The target is an archaeal minor tail protein.

Target sequence: MSLAQAGTVFLRGFEGDWLQFDNCKISVNIRRRITREVKRGGEGDDLVDEGAESAVYSMRGHLGITGYREVLNIFRSAEVWLLDPFTETEIKVAFHRLEYDGDDGAYSFELIEDVI

Starting nanobody, numbered sequentially along its chain: EVQLVESGGGLVQPGGSLRLSCAASGFSISYLDMGWFRQAPGQEREFVALISRSGGSTDYEDSAKGRFTISRDNAKNTVYLQMNSLKPEDTGVYFCAALFYPVGGGEPTPYWGQGTQVTVSS

All structures and binding outcomes here are predictions, with no measurements behind them.

## Candidate 1: Y31R/V103P

Binder Y31, in CDR1, rests against target R12 and E15. In CDR3, V103 sits among target L19, F21, L63 and G67 and shares a backbone hydrogen bond with Q20. Y31R/V103P comes out far behind in the prediction, so the starting design remains the baseline.

R31 forms a salt bridge with target E15 but brings its positive charge near R12. P103 keeps the nonpolar contacts but, lacking an amide hydrogen, loses the backbone bond. Either substitution could be responsible.

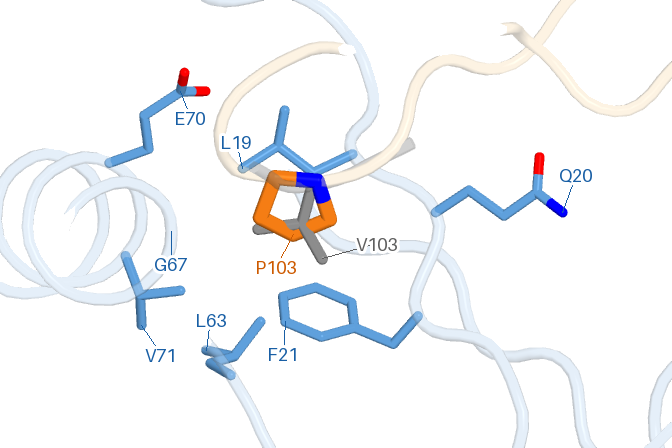
V103P, with the old side chain in gray, the new one in orange and target residues, including L19, Q20, F21 and L63, in blue. Here and below, any dashes link polar atoms that lie close in one sampled model; only those that persist from model to model count as bonds in the text.

## Candidate 2: G104K

G104K adds a long, positive side chain to CDR3, where the glycine backbone hydrogen-bonds to target E70. In the prediction, this candidate comes out behind. K104 finds no stable partner, and binder E1 now lies near the like-charged target E88, though neither change is clearly the cause.

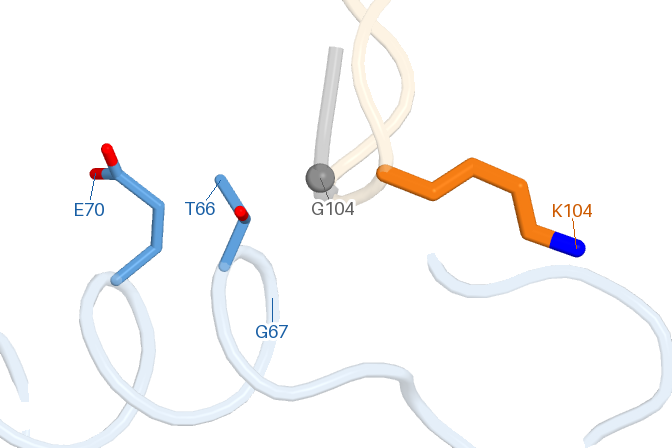
G104K beside target T66, G67 and E70.

## Candidate 3: P102F

P102 in CDR3 only grazes target Q20. With P102F, the design comes out far behind in the prediction and cannot be placed reliably on the target. Proline restricts the backbone, so it may matter by shaping the loop even while making little contact.

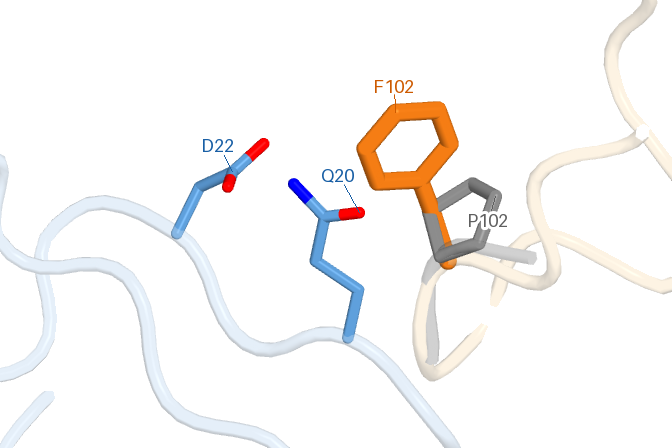
P102F near target Q20 and D22.

## Candidate 4: Y101R/Y111M

Y101R/Y111M replaces two CDR3 tyrosines: Y101 pairs its backbone with target Q20, and Y111 lies against target M1, S2 and L3. The pair comes out ahead in the prediction and becomes the baseline.

R101 keeps the Q20 bond and adds a salt bridge to target D17, a backbone bond to W18 and contact with L19. M111 meets target F10 instead of the N-terminus. Elsewhere, binder V2 and F27 reach target L83, and binder G26 bonds to the backbone of target E90. Arginine plausibly suits a site where an acid adjoins a nonpolar residue, but this candidate cannot divide the credit between its substitutions.

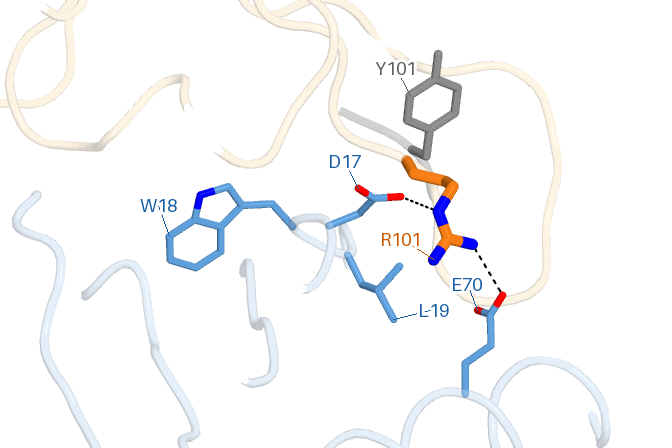
Y101R among target D17, W18, L19 and E70.

## Candidate 5: V103W

V103W puts the largest side chain where valine nestles against target L19, F21, L63 and G67. It comes out far behind in the prediction, with no dependable binding geometry. The indole ring is probably too bulky for this hydrophobic pocket.

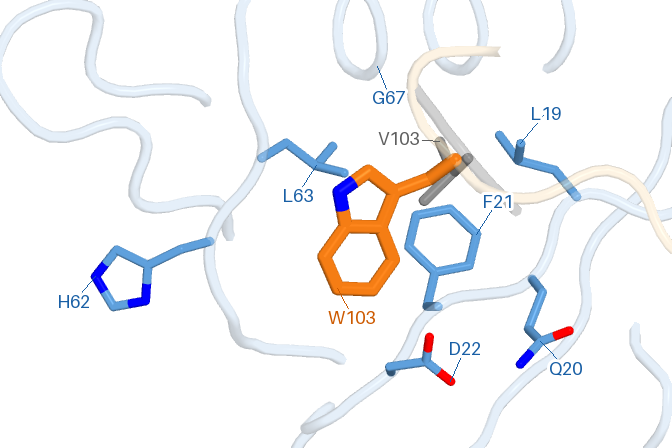
V103W with target L19, F21, H62 and L63.

## Candidate 6: L32H

In the baseline, L32 of CDR1 just brushes target W18. The prediction puts L32H far behind. H32 makes no lasting contact, binder Y31 loses its backbone bond to target W18, and binder M111 leaves target F10. Leucine may support the surrounding interface in a way that the more polar histidine cannot.

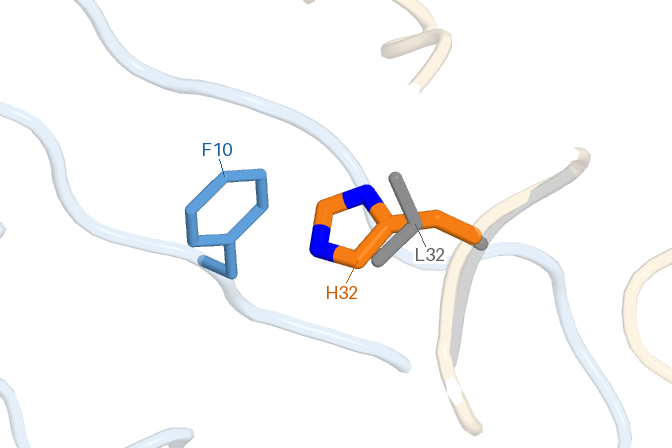
L32H near target F10, with the old binder overlaid on the new pose.

## Candidate 7: F100L

The ring of F100, in CDR3, lies against target F10, W18 and Q20. F100L keeps the position hydrophobic, and it comes out far behind in the prediction. L100 reaches only target F10, while binder Y31 and R53 lose hydrogen bonds to the target backbone. A broad, flat ring seems necessary to span this aromatic patch.

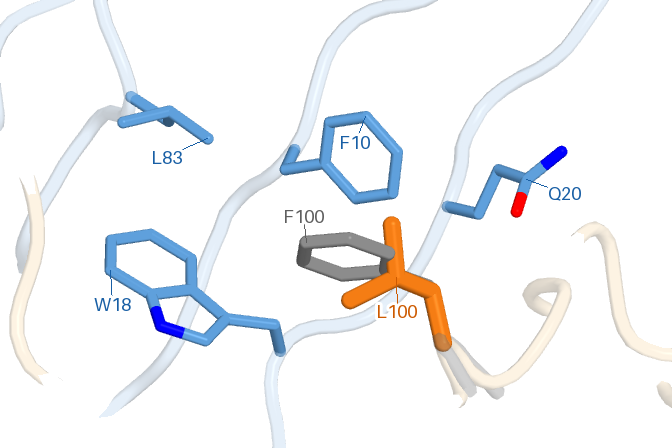
F100L facing target F10, W18, Q20 and L83.

## Candidate 8: G104R

G104R places arginine at the glycine whose backbone bonds to target E70. The candidate comes out about level in the prediction and is not kept. The bond disappears, and R104 only skims target D22. That bond thus looks dispensable, and the contacts do not explain why lysine fares worse on the earlier baseline.

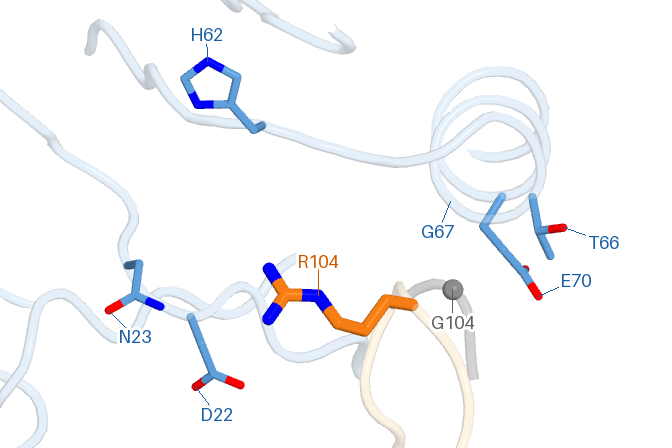
G104R near target D22, H62 and E70.

## Candidate 9: F100H

F100H sets a smaller, polar ring where phenylalanine meets target F10, W18 and Q20. In the prediction it comes out far behind. H100 still touches F10 and W18 but loses Q20. Reaching both target aromatics is apparently not enough, and the ring's size and nonpolar character probably count too.

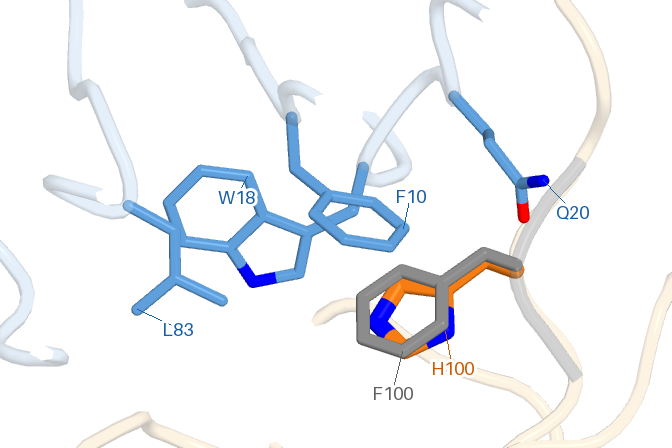
F100H beside target F10, W18 and Q20.

## Candidate 10: F100W/R101F

F100W/R101F enlarges the ring facing target F10 and W18 and removes the charge paired with target D17. Together they come out far behind in the prediction, and no trustworthy complex emerges. Crowding by tryptophan, loss of the salt bridge, or both could account for this.

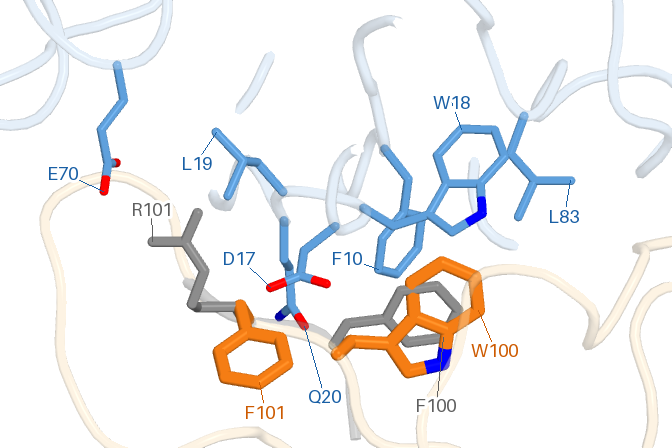
F100W/R101F with target F10, D17, W18 and L19.

## Candidate 11: Y31N/V103L

Binder Y31 covers target R12, E15 and G16 and bonds to the W18 backbone, while binder V103 occupies the hydrophobic pocket. Y31N/V103L comes out far behind in the prediction, leaving the binder's placement uncertain. Asparagine offers less surface than tyrosine and leucine may overfill the pocket, but their effects cannot be separated.

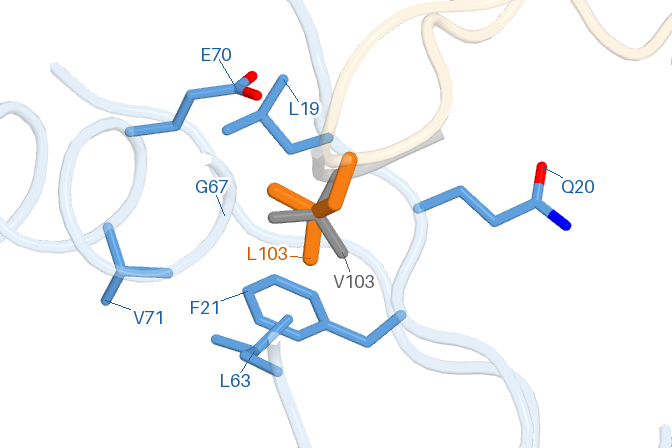
V103L among target L19, F21, L63 and V71.

## Candidate 12: R101Y

R101Y restores the original tyrosine while retaining M111, removing the arginine that engages target D17, W18, L19 and Q20. The reversal comes out behind in the prediction. Y101 keeps only the backbone bond to Q20, and binder F27 and Y31 also lose contacts. This isolates a benefit from arginine, probably owed in part to its salt bridge.

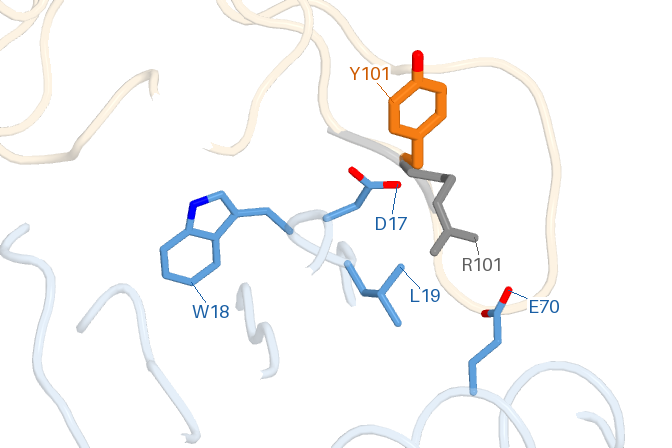
R101Y beside target D17, W18, L19 and E70.

## Candidate 13: R101K/V103F

R101K/V103F shortens the positive side chain facing target D17 and adds a ring at the pocket lined by target L19, F21 and L63. The prediction leaves this pair far behind, without a reliable pose. Excess bulk at binder position 103 would agree with the tryptophan result, although lysine may also be a poor substitute for arginine.

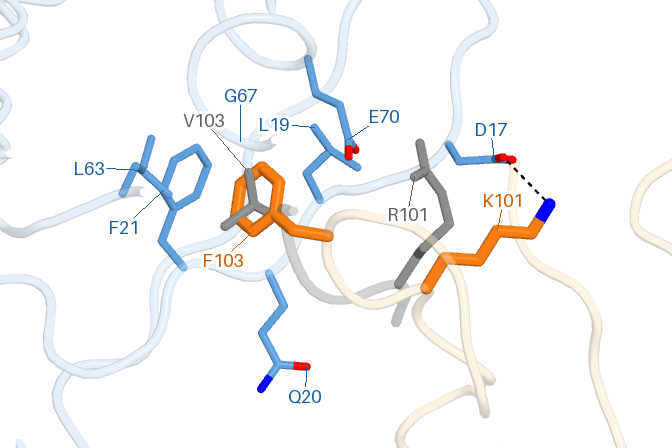
R101K/V103F with target D17, L19, F21 and L63.

## Candidate 14: F27K/P102D

F27 in CDR1 leans on target L83, and binder P102 lightly contacts target Q20 and E70. F27K/P102D makes both positions charged and comes out far behind in the prediction. No convincing arrangement of the complex is found. Lysine may spoil a hydrophobic contact, while aspartate may loosen the loop or repel target E70.

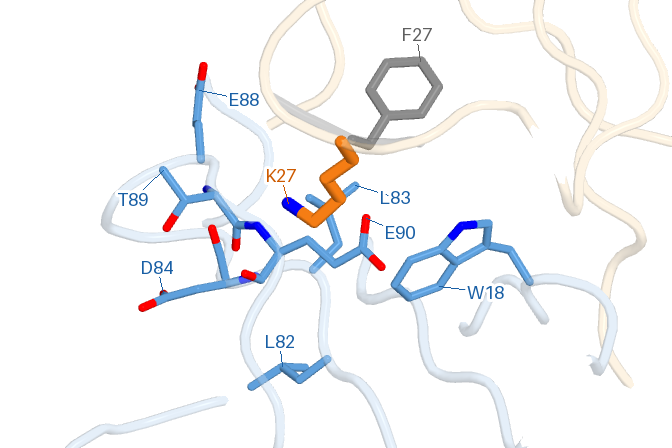
F27K near target L83, E88 and E90, with the variant overlaid on the earlier design's pose.

## Candidate 15: G104S

G104S adds a small polar side chain where the binder backbone bonds to target E70. The prediction shows essentially no change, so glycine stays. S104 has no persistent target contact, again suggesting that this bond contributes little.

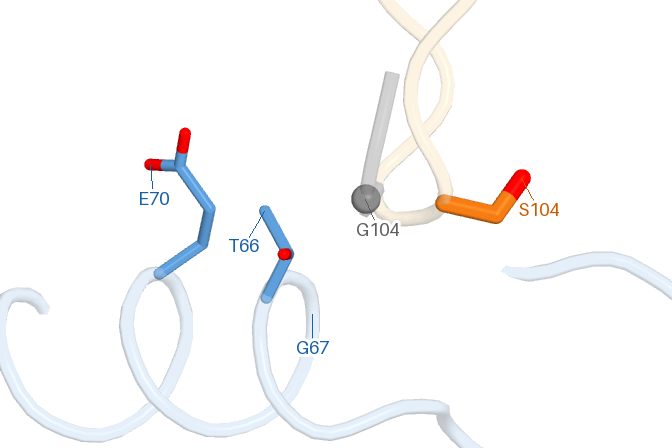
G104S beside target T66, G67 and E70.

## Candidate 16: V103P

V103P, now on its own, replaces the valine that fills the hydrophobic pocket and pairs with the backbone of target Q20. It comes out ahead in the prediction and joins Y101R/Y111M in the baseline.

P103 gives up Q20 but retains target L19, F21, L63 and G67, and binder S28 gains a backbone hydrogen bond to target W18. Proline is compact like valine and may stiffen the loop enough to outweigh the lost bond. This casts suspicion on Y31R in candidate 1, although the baseline differs.

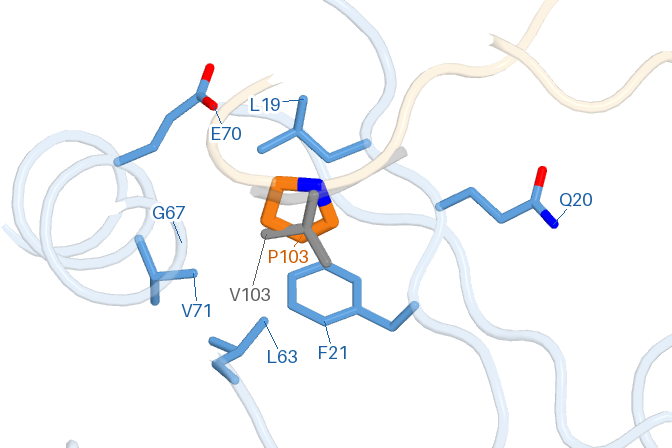
V103P among target L19, F21, L63 and G67.

## Candidate 17: P103Y

P103Y exchanges the proline seated against target L19, F21, L63 and G67 for a large aromatic residue. This candidate comes out far behind in the prediction. The binder adopts a different pose, with Y103 bonding to the backbone of target E90, presumably because the pocket cannot accommodate tyrosine.

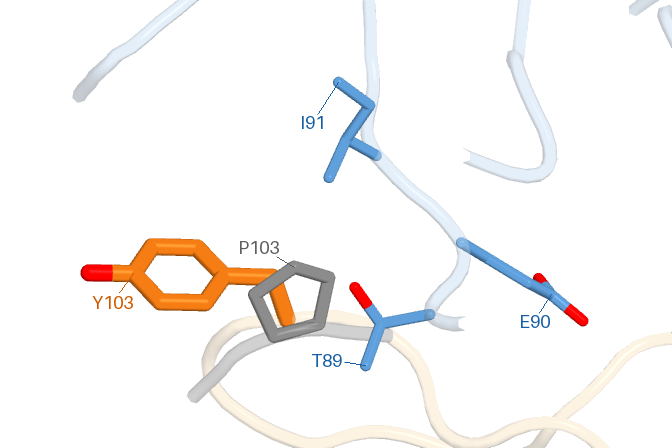
P103Y near target T89, E90 and I91, with the old binder overlaid on the new pose.

## Candidate 18: Y31R/G104D

Y31R/G104D replaces the tyrosine lying across target R12, E15, G16 and W18, along with the glycine bonded to target E70. In the prediction, the pair comes out far behind.

R31 loses target G16 and W18 and again approaches the positive R12, while D104 makes only glancing contact with target G64, T66 and G67. Both candidates carrying Y31R fare poorly, which suggests charge repulsion, but neither tests it alone.

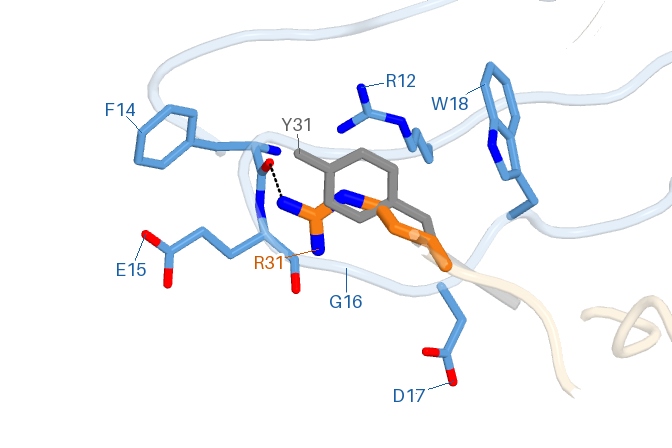
Y31R among target R12, E15, G16 and W18.

## Candidate 19: S28T

S28 in CDR1 makes backbone hydrogen bonds to target W18 and E90. S28T comes out about even in the prediction and is not carried forward. T28 keeps those bonds and adds another to E90, while binder L32 gains target W18 and binder V2 loses target L3. An extra hydrogen bond may bring little when it competes with water.

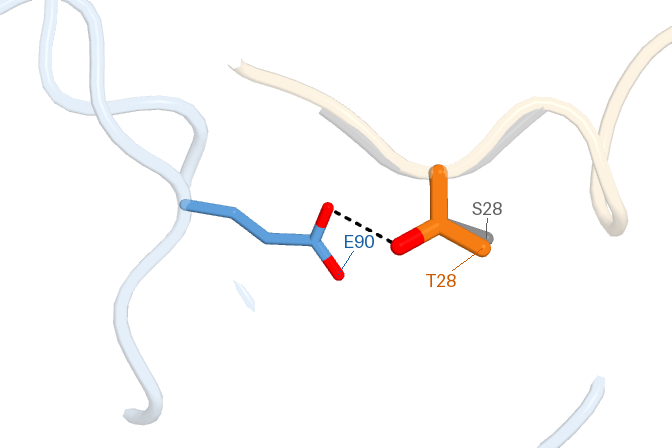
S28T beside target E90.

## What the predictions favor

The best design overall carries Y101R/V103P/Y111M. It comes out ahead of the starting nanobody in the prediction, and its interface is modelled with moderate confidence.

Final sequence: EVQLVESGGGLVQPGGSLRLSCAASGFSISYLDMGWFRQAPGQEREFVALISRSGGSTDYEDSAKGRFTISRDNAKNTVYLQMNSLKPEDTGVYFCAALFRPPGGGEPTPMWGQGTQVTVSS

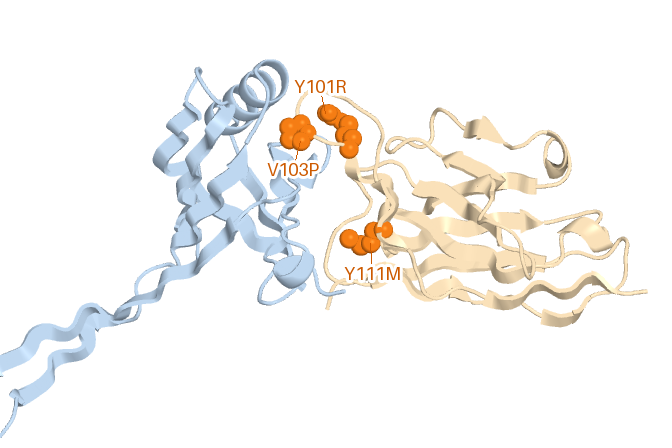
The final complex, with the target in pale blue, the binder in pale orange and the Y101R/V103P/Y111M side chains as orange spheres.

The predictions favor an interface centered on CDR3. Binder position 100 does best with phenylalanine against target F10 and W18, where leucine and histidine fall far short. Position 101 favors arginine, which in the final model forms salt bridges with target D17 and E70 while pairing its backbone with Q20. Position 103 calls for a compact nonpolar residue, proline or else valine, against target L19, F21, L63 and G67. Binder M111 touches target F10, but its own contribution is untested.

Around this core, the predictions favor keeping binder L32 and P102 despite their slight contacts. They also support binder F27 and Y31, less certainly, since these change only in pairs. Position 28 accepts serine or threonine, and position 104 tolerates serine or arginine without gain, though lysine falls behind on the starting design. The main things to avoid are bulky rings at 103, loss of the arginine at 101 or the phenylalanine at 100, and probably a positive charge at 31 beside target R12.